# Side-chain changes in a nanobody designed against a phage gp6-like connector protein

The target is the phage gp6-like head-tail connector protein from Rhizobium rhizogenes.

Target sequence: MLDPIDLVTLEAAKRRLRILHDDEDDSIQDMVTEASAAIIDYVKLDDDELAALSGIQQHTARLACLNLVKWLYNDKDGQLGVKVASGYLPESVTMGLHRIRMPALA

Starting nanobody, numbered sequentially along the chain: QVQLVESGGGVVQTGDSLMLSCTVSGHSTINSAVGWFRQTPRKQREFVAAIWVLKGDTIYGNSVKGRFTVSRDNAKNMVYLRMNSLKPEDTAVYFCAVDLEFEEDTLLPEDVDYWGQGTQVTVSS

Folding the sequences together gives this model.
Amino acid sequence: MLDPIDLVTLEAAKRRLRILHDDEDDSIQDMVTEASAAIIDYVKLDDDELAALSGIQQHTARLACLNLVKWLYNDKDGQLGVKVASGYLPESVTMGLHRIRMPALA
Amino acid sequence: QVQLVESGGGVVQTGDSLMLSCTVSGHSTINSAVGWFRQTPRKQREFVAAIWVLKGDTIYGNSVKGRFTVSRDNAKNMVYLRMNSLKPEDTAVYFCAVDLEFEEDTLLPEDVDYWGQGTQVTVSS
Repeated sequence: MLDPIDLVTLEAAKRRLRILHDDEDDSIQDMVTEASAAIIDYVKLDDDELAALSGIQQHTARLACLNLVKWLYNDKDGQLGVKVASGYLPESVTMGLHRIRMPALA
Repeated sequence: QVQLVESGGGVVQTGDSLMLSCTVSGHSTINSAVGWFRQTPRKQREFVAAIWVLKGDTIYGNSVKGRFTVSRDNAKNMVYLRMNSLKPEDTAVYFCAVDLEFEEDTLLPEDVDYWGQGTQVTVSS
């Protein structure tokens, strides 16, 4: 069984946040894992589909994940974290994800 | 992060088979690969084989292609190296290794994010 699949590494997240110390590594890793899970659920991909993503699609997923990690990191009172747990993703995160998931047409 | 524990090393005869195991725990990414390297005392670590964690594709070093097989058991978090038709030149310490963002044709030692402790394989003449 694979352990949790992250869309980005802890080190990539720290570079995005411009963090040079290790004091928050556990917390940032938790944000990476939560952000990755939220994006994978939003695009509704299973493991086989994740493995088949093109390079452009992977880049898109990584950028969305990094943006969501930044929002979670700056979430002083935890309100975004609660919304993400209920399936909300900010528009700045979802704008590029159409390259992976096309909205259903009514 | 990632922890790697090798097992299965030992002393065997030329022509024998041996299977090494690596228990892999911790976080991975879409492009994570688990690989095997080997090292003799006077040489740099040599790439042996690798498998992508998620998609399961494999690559092999030229010196072992056709004789060694890398595989994965996702249910057990194990990666295996089956070594057939062993030769004395296969004698080395074998290391399990993880590259969290492996996108090349060959895994270089410099690109490895985590190493195991190593297990000795000795092939007698």

Every structure and binding outcome described here is computed rather than measured.

## 1. L54P and L100Q

The starting nanobody is the first template. Its Leu54, in CDR2, rests against target Asp47, Leu50 and Ala51, and its Leu100, in CDR3, against target Thr9. With L54P and L100Q, the binder is predicted to grip the target far worse. No reliable complex emerges, and the template stays. Lost nonpolar contact at either site, or proline's constraint on the loop, could be responsible.

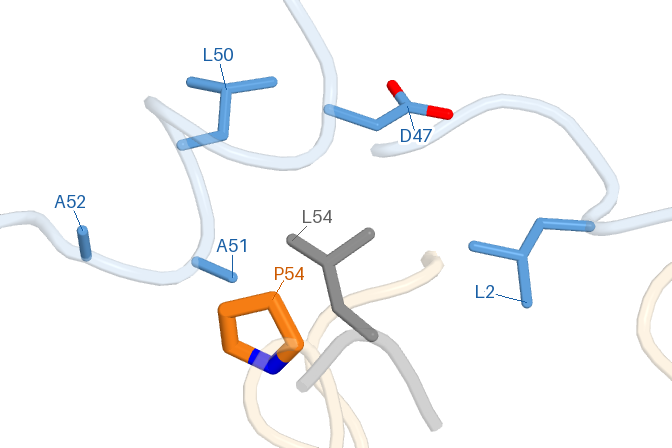
L54P laid onto the template's pose near target Asp47, Leu50 and Ala51, with the old side chain gray, the new one orange and target residues blue. The close-ups each come from a single predicted structure, whose polar contacts are dashed; the text follows the consensus of the predictions, so the two can differ.

## 2. S28P

Binder Ser28, in CDR1, shares a backbone hydrogen bond with target Asp6. Were the binder to take on S28P, the predicted result would be improved binding. Pro28 keeps that bond and adds contact with target Met1, probably because its nonpolar ring suits methionine. Binder Val24, Thr29 and Ile30 also gain contacts, although His27 loses its hydrogen bond to target Asp6. This design becomes the template.

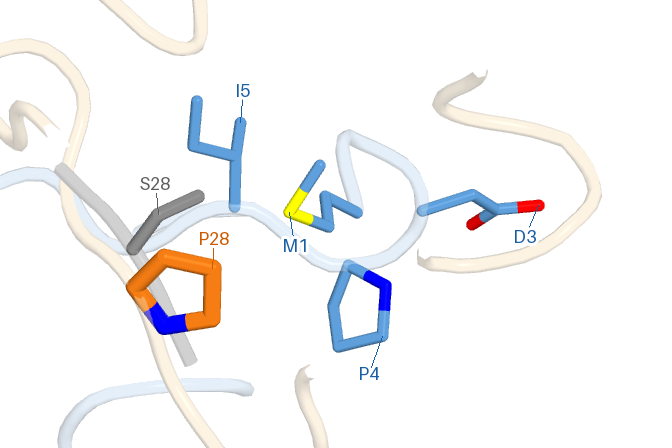
S28P beside target Met1, Pro4 and Ile5.

## 3. P28R and L54K

Binder Pro28 touches target Met1, while Leu54 now lies against target Leu2, Ile5, Asp47, Leu50 and Ala51. Upon mutation to Arg28 and Lys54, the complex is predicted to form far less readily. Its geometry is uncertain, but both mutations bring charge to largely nonpolar surfaces, a plausible cost. Neither is kept.

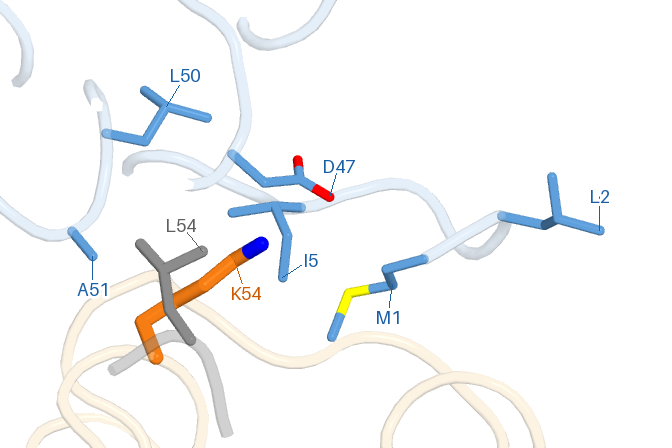
L54K among target Leu2, Ile5, Asp47, Leu50 and Ala51.

## 4. N31D and L54N

Binder Asn31 only grazes target Gln58 and Arg62, whereas Leu54 occupies the patch around target Leu50. Set against the template, N31D with L54N is at a large disadvantage in predicted binding. The model finds no convincing arrangement, and both mutations are dropped. Asparagine is near leucine in size but polar, which may suit the patch poorly, though the new charge at 31 could also matter.

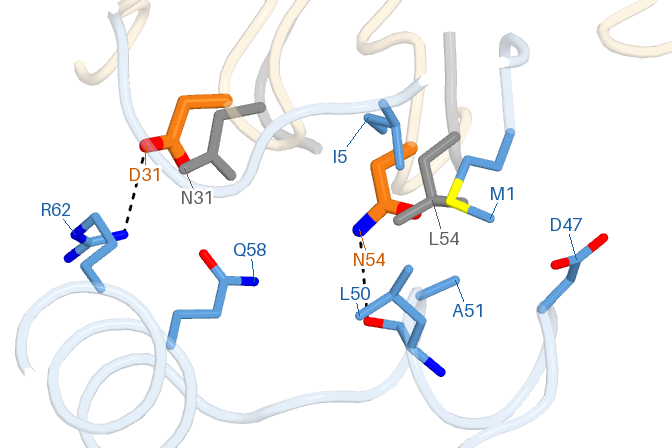
L54N and N31D with target Ile5, Leu50, Ala51, Gln58 and Arg62.

## 5. W52R, L54V, L100R and D111K

Binder Trp52 and Asp111 have no lasting target contact, Leu54 fills its patch, and Leu100 touches target Thr9. Predicted binding under these four mutations is impaired, so the template stands.

Arg100 forms a salt bridge with target Glu11, while Arg52 and Lys111 make no stable contact. Val54 reaches only target Leu50 and Ala51, and binder Val24 and Pro28 lose target Met1. These losses may outweigh the bridge and the new contacts of binder Ile30 and Lys55.

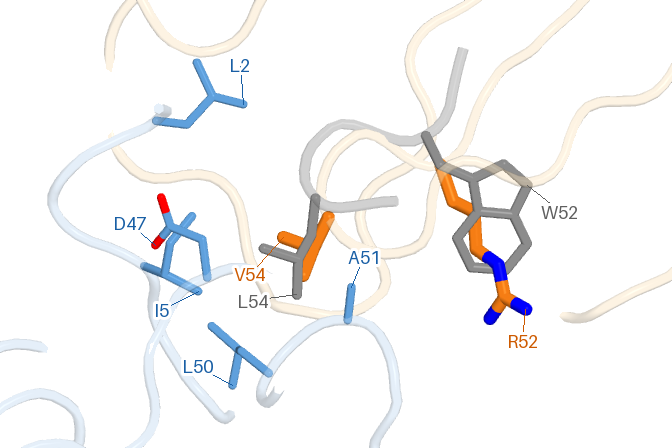
L54V and W52R with target Leu2, Ile5, Leu50 and Ala51.

## 6. P28V and D113N

Binder Pro28 meets target Met1 and the Asp6 backbone, while Asp113 does not engage the target. If P28V and D113N are introduced, the computed verdict for binding is improvement. Val28 keeps the same partners and Asn113 gains none, so the contacts do not explain the gain. Both mutations enter the template.

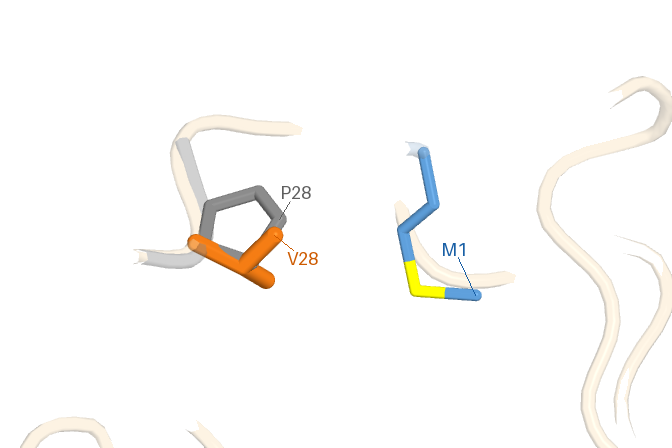
P28V beside target Met1.

## 7. H27N, V28L, D57T and T106E

Binder His27 lies against target Gln29 and hydrogen-bonds to target Thr33, and Val28 touches target Met1. Binder Asp57 and Thr106 lack steady partners. With these four mutations, the binder is expected to grip the target better, and all are carried forward.

Asn27 and Leu28 preserve their predecessors' contacts, and Thr57 and Glu106 add none. Binder Val79 now reaches target Met1, while Glu101 loses a hydrogen bond to target Thr9. Fuller enclosure of the methionine may help, but no single mutation can be credited.

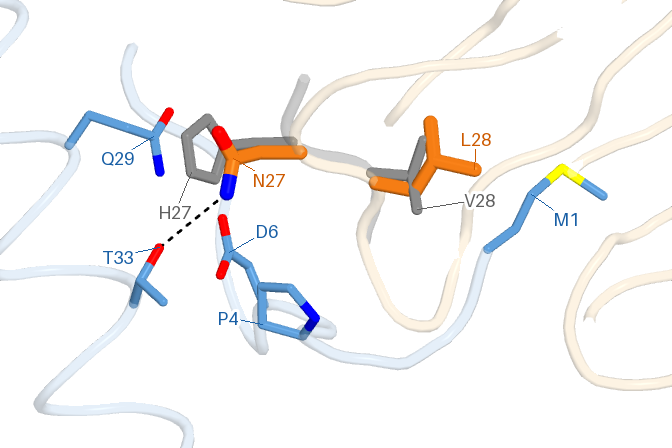
H27N and V28L with target Met1, Asp6, Gln29 and Thr33.

## 8. L28I and F102L

Binder Leu28 sits against target Met1, and Phe102 has no persistent contact. Were the binder to adopt L28I and F102L, modelled binding would improve. Ile28 keeps Met1 and the backbone bond to target Asp6, while binder Val79 loses Met1. Leu102 finds no partner, but binder Glu103 gains a salt bridge with target Arg62, perhaps through a shift in CDR3. This design is the new template.

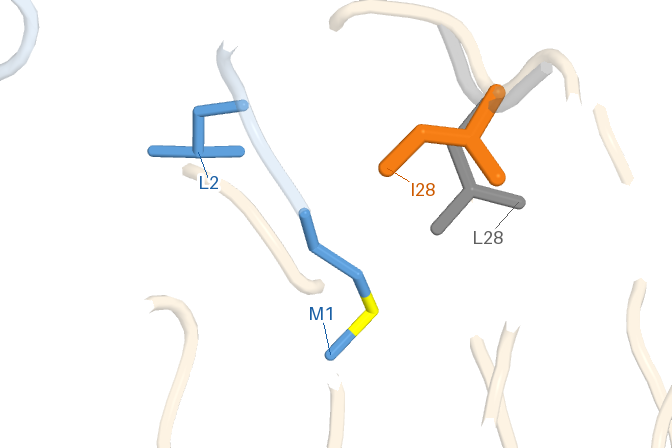
L28I beside target Met1 and Leu2.

## 9. N27Y, T29S, L54F and L100M

Binder Asn27 bonds to target Thr33, Thr29 rests on target Asp6 and Thr9, Leu54 fills its patch, and Leu100 brushes target Thr9. Upon these four mutations, the complex is predicted to form far less readily. No dependable pose remains to inspect. The aromatic rings may crowd their sites, or serine may leave a gap. The template is retained.

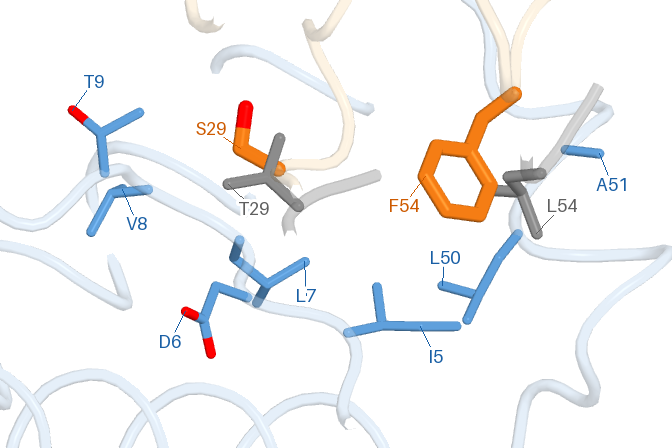
L54F and T29S with target Ile5, Asp6, Thr9, Leu50 and Ala51.

## 10. T29S and L102S

Binder Thr29 presses against target Asp6 and Thr9, while Leu102 has no regular partner. Between T29S with L102S and the template, predicted binding strongly favors the template, which stays.

Ser29 only skims target Ile5, Asp6 and Thr9. Binder Val24, Ile28 and Val53 all lose target Met1, although Glu101 regains its hydrogen bond to target Thr9. Threonine's methyl group may help seat CDR1, but an indirect effect of Ser102, still without contacts, cannot be excluded.

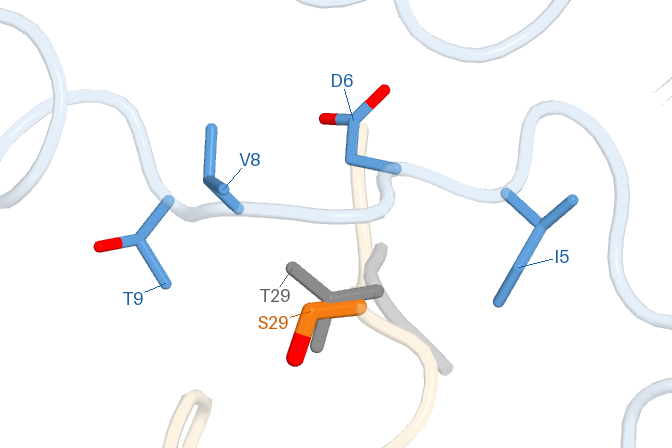
T29S against target Ile5, Asp6 and Thr9.

## 11. I28L

Binder Ile28 contacts target Met1 and the Asp6 backbone. Predicted binding under I28L is essentially preserved, and the template keeps isoleucine. Leu28 has the same partners, and binder Arg72 and Val79 also reach Met1. The two isomers appear interchangeable here, which suggests that the gain in design 8 owes more to F102L.

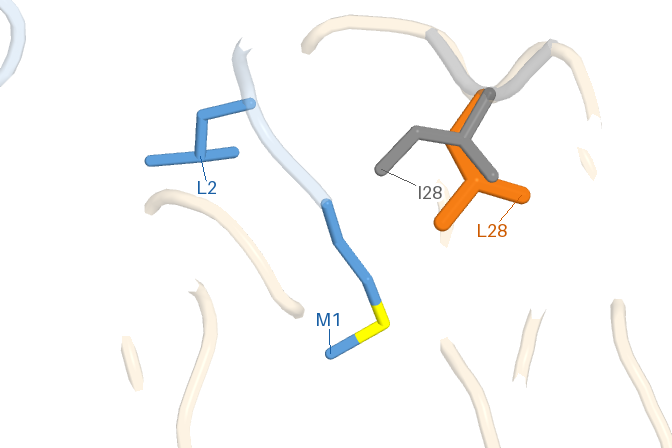
I28L beside target Met1 and Leu2.

## 12. N27E

Binder Asn27 lies against target Gln29 and hydrogen-bonds to target Thr33. If N27E is introduced, the computed verdict is severe impairment of binding. Glu27 still touches Gln29 but loses the hydrogen bond. Unlike histidine and asparagine, a charged glutamate side chain cannot donate such a bond, and nearby target Asp6 may repel it. Asn27 is kept.

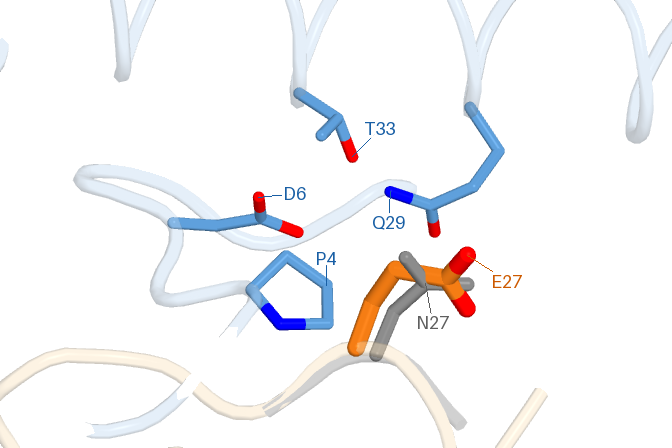
N27E near target Asp6, Gln29 and Thr33.

## 13. N27T, T29I, N31Q and E103D

Binder Asn27 bonds to target Thr33, Thr29 meets target Asp6 and Thr9, Asn31 skims target Gln58 and Arg62, and Glu103 pairs with that arginine. With these four mutations, the binder is predicted to hold the target far worse, and none is adopted. The pose is unresolved. Shorter side chains at 27 and 103 may miss their partners, or Ile29 may be too bulky.

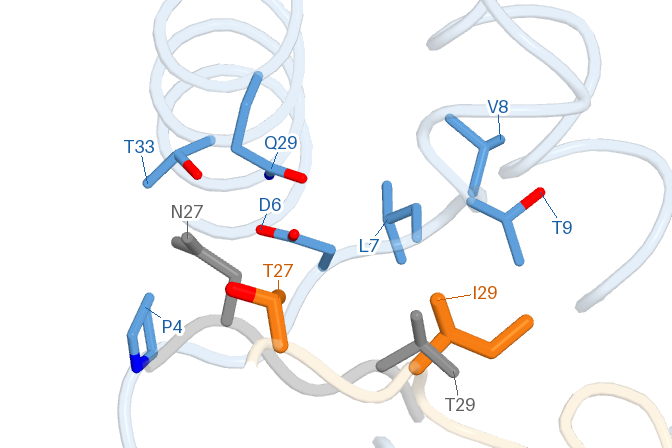
T29I and N27T with target Asp6, Thr9, Gln29 and Thr33.

## 14. T29K, N31K, K55R and E103D

Binder Thr29 rests on target Asp6 and Thr9, and Glu103 pairs with target Arg62. Binder Asn31 and Lys55 lightly touch target Gln58, along with Arg62 and Ala51 respectively. Were the binder to take on all four mutations, a large loss of binding would be expected. No trustworthy complex is obtained, and the template stands. Lys29 may not fit, and Lys31 could repel target Arg62.

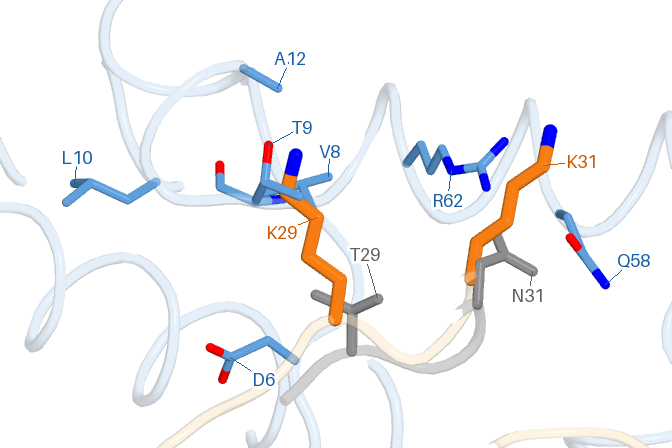
T29K and N31K laid onto the template's pose near target Asp6, Thr9, Gln58 and Arg62.

## 15. N27T, I30T, N31G and K55T

Binder Ile30 nestles against target Ile5, Leu7 and Gln58 and shares a backbone bond with target Asp6. Binder Asn27 bonds to target Thr33, while Asn31 and Lys55 make only glancing contacts. Upon these four mutations, the modelled complex forms far less readily. Its structure is uncertain, but Thr30 would offer less nonpolar surface, and Gly31 could loosen CDR1. All four are discarded.

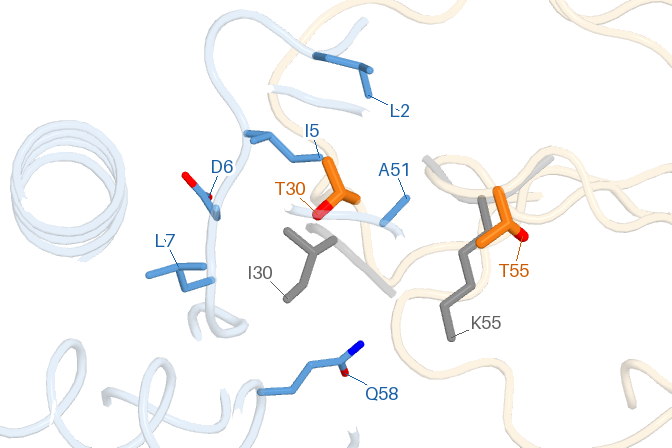
I30T and K55T laid onto the template's pose near target Ile5, Leu7, Ala51 and Gln58.

## 16. N31D

Binder Asn31 makes only light contact with target Gln58 and Arg62. Comparing N31D with the template gives the template a large advantage in predicted binding, so Asn31 remains.

Asp31 forms a salt bridge with target Arg62, but binder Glu103 loses its own, and Ile28 loses target Met1. The aspartate seems to compete for the arginine and disturb CDR1. This mutation alone could therefore account for the outcome of design 4.

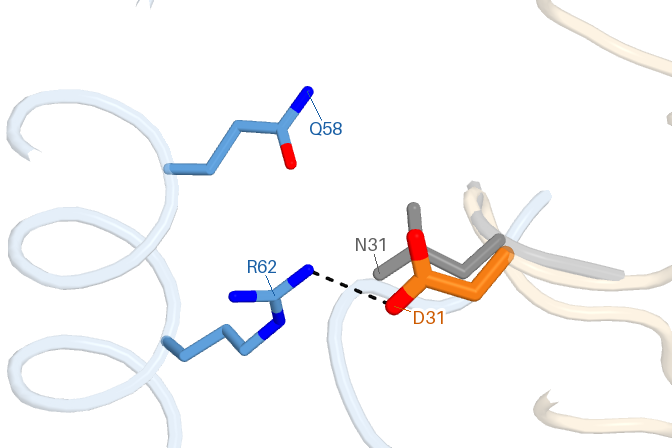
N31D beside target Gln58 and Arg62.

## What the target asks of a binder

Design 8 is the best overall, with a confidently modelled interface and far better predicted binding than the start. It carries H27N, S28I, D57T, F102L, T106E and D113N.

Final sequence: QVQLVESGGGVVQTGDSLMLSCTVSGNITINSAVGWFRQTPRKQREFVAAIWVLKGTTIYGNSVKGRFTVSRDNAKNMVYLRMNSLKPEDTAVYFCAVDLELEEDELLPEDVNYWGQGTQVTVSS

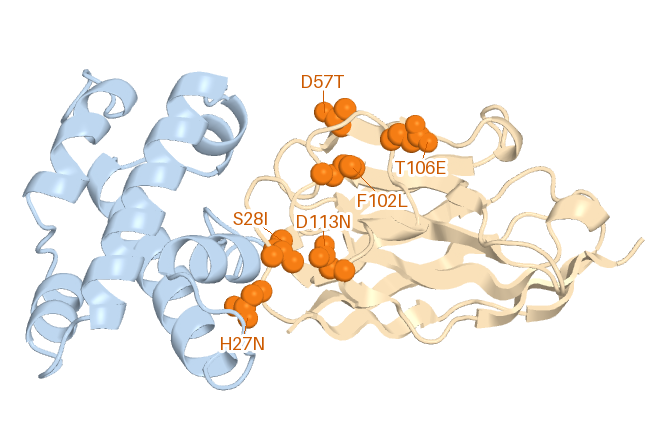
The whole final complex, with the target pale blue, the binder pale orange and side chains that differ from the start as orange spheres.

The predictions favor a binder that holds the target's N-terminal segment. Binder residues 28 and 30 bond to the backbone of target Asp6, while binder Val24, Ile28, Val53, Asn74 and Asn77 surround target Met1. Position 28 does best with isoleucine or leucine, and position 27 with a hydrogen-bonding partner for target Thr33, such as asparagine. Binder Glu101 and Glu103 supply the charges that pair with target Arg62.

The favored designs also keep Thr29 against target Asp6 and Thr9, Ile30 against target Ile5 and Leu7, and Leu54 in the patch around target Leu50. Every replacement of these three accompanies worse predicted binding, though always alongside other mutations. The clearest things to avoid are glutamate at binder position 27 and aspartate at 31, where even a new salt bridge comes with a large predicted loss.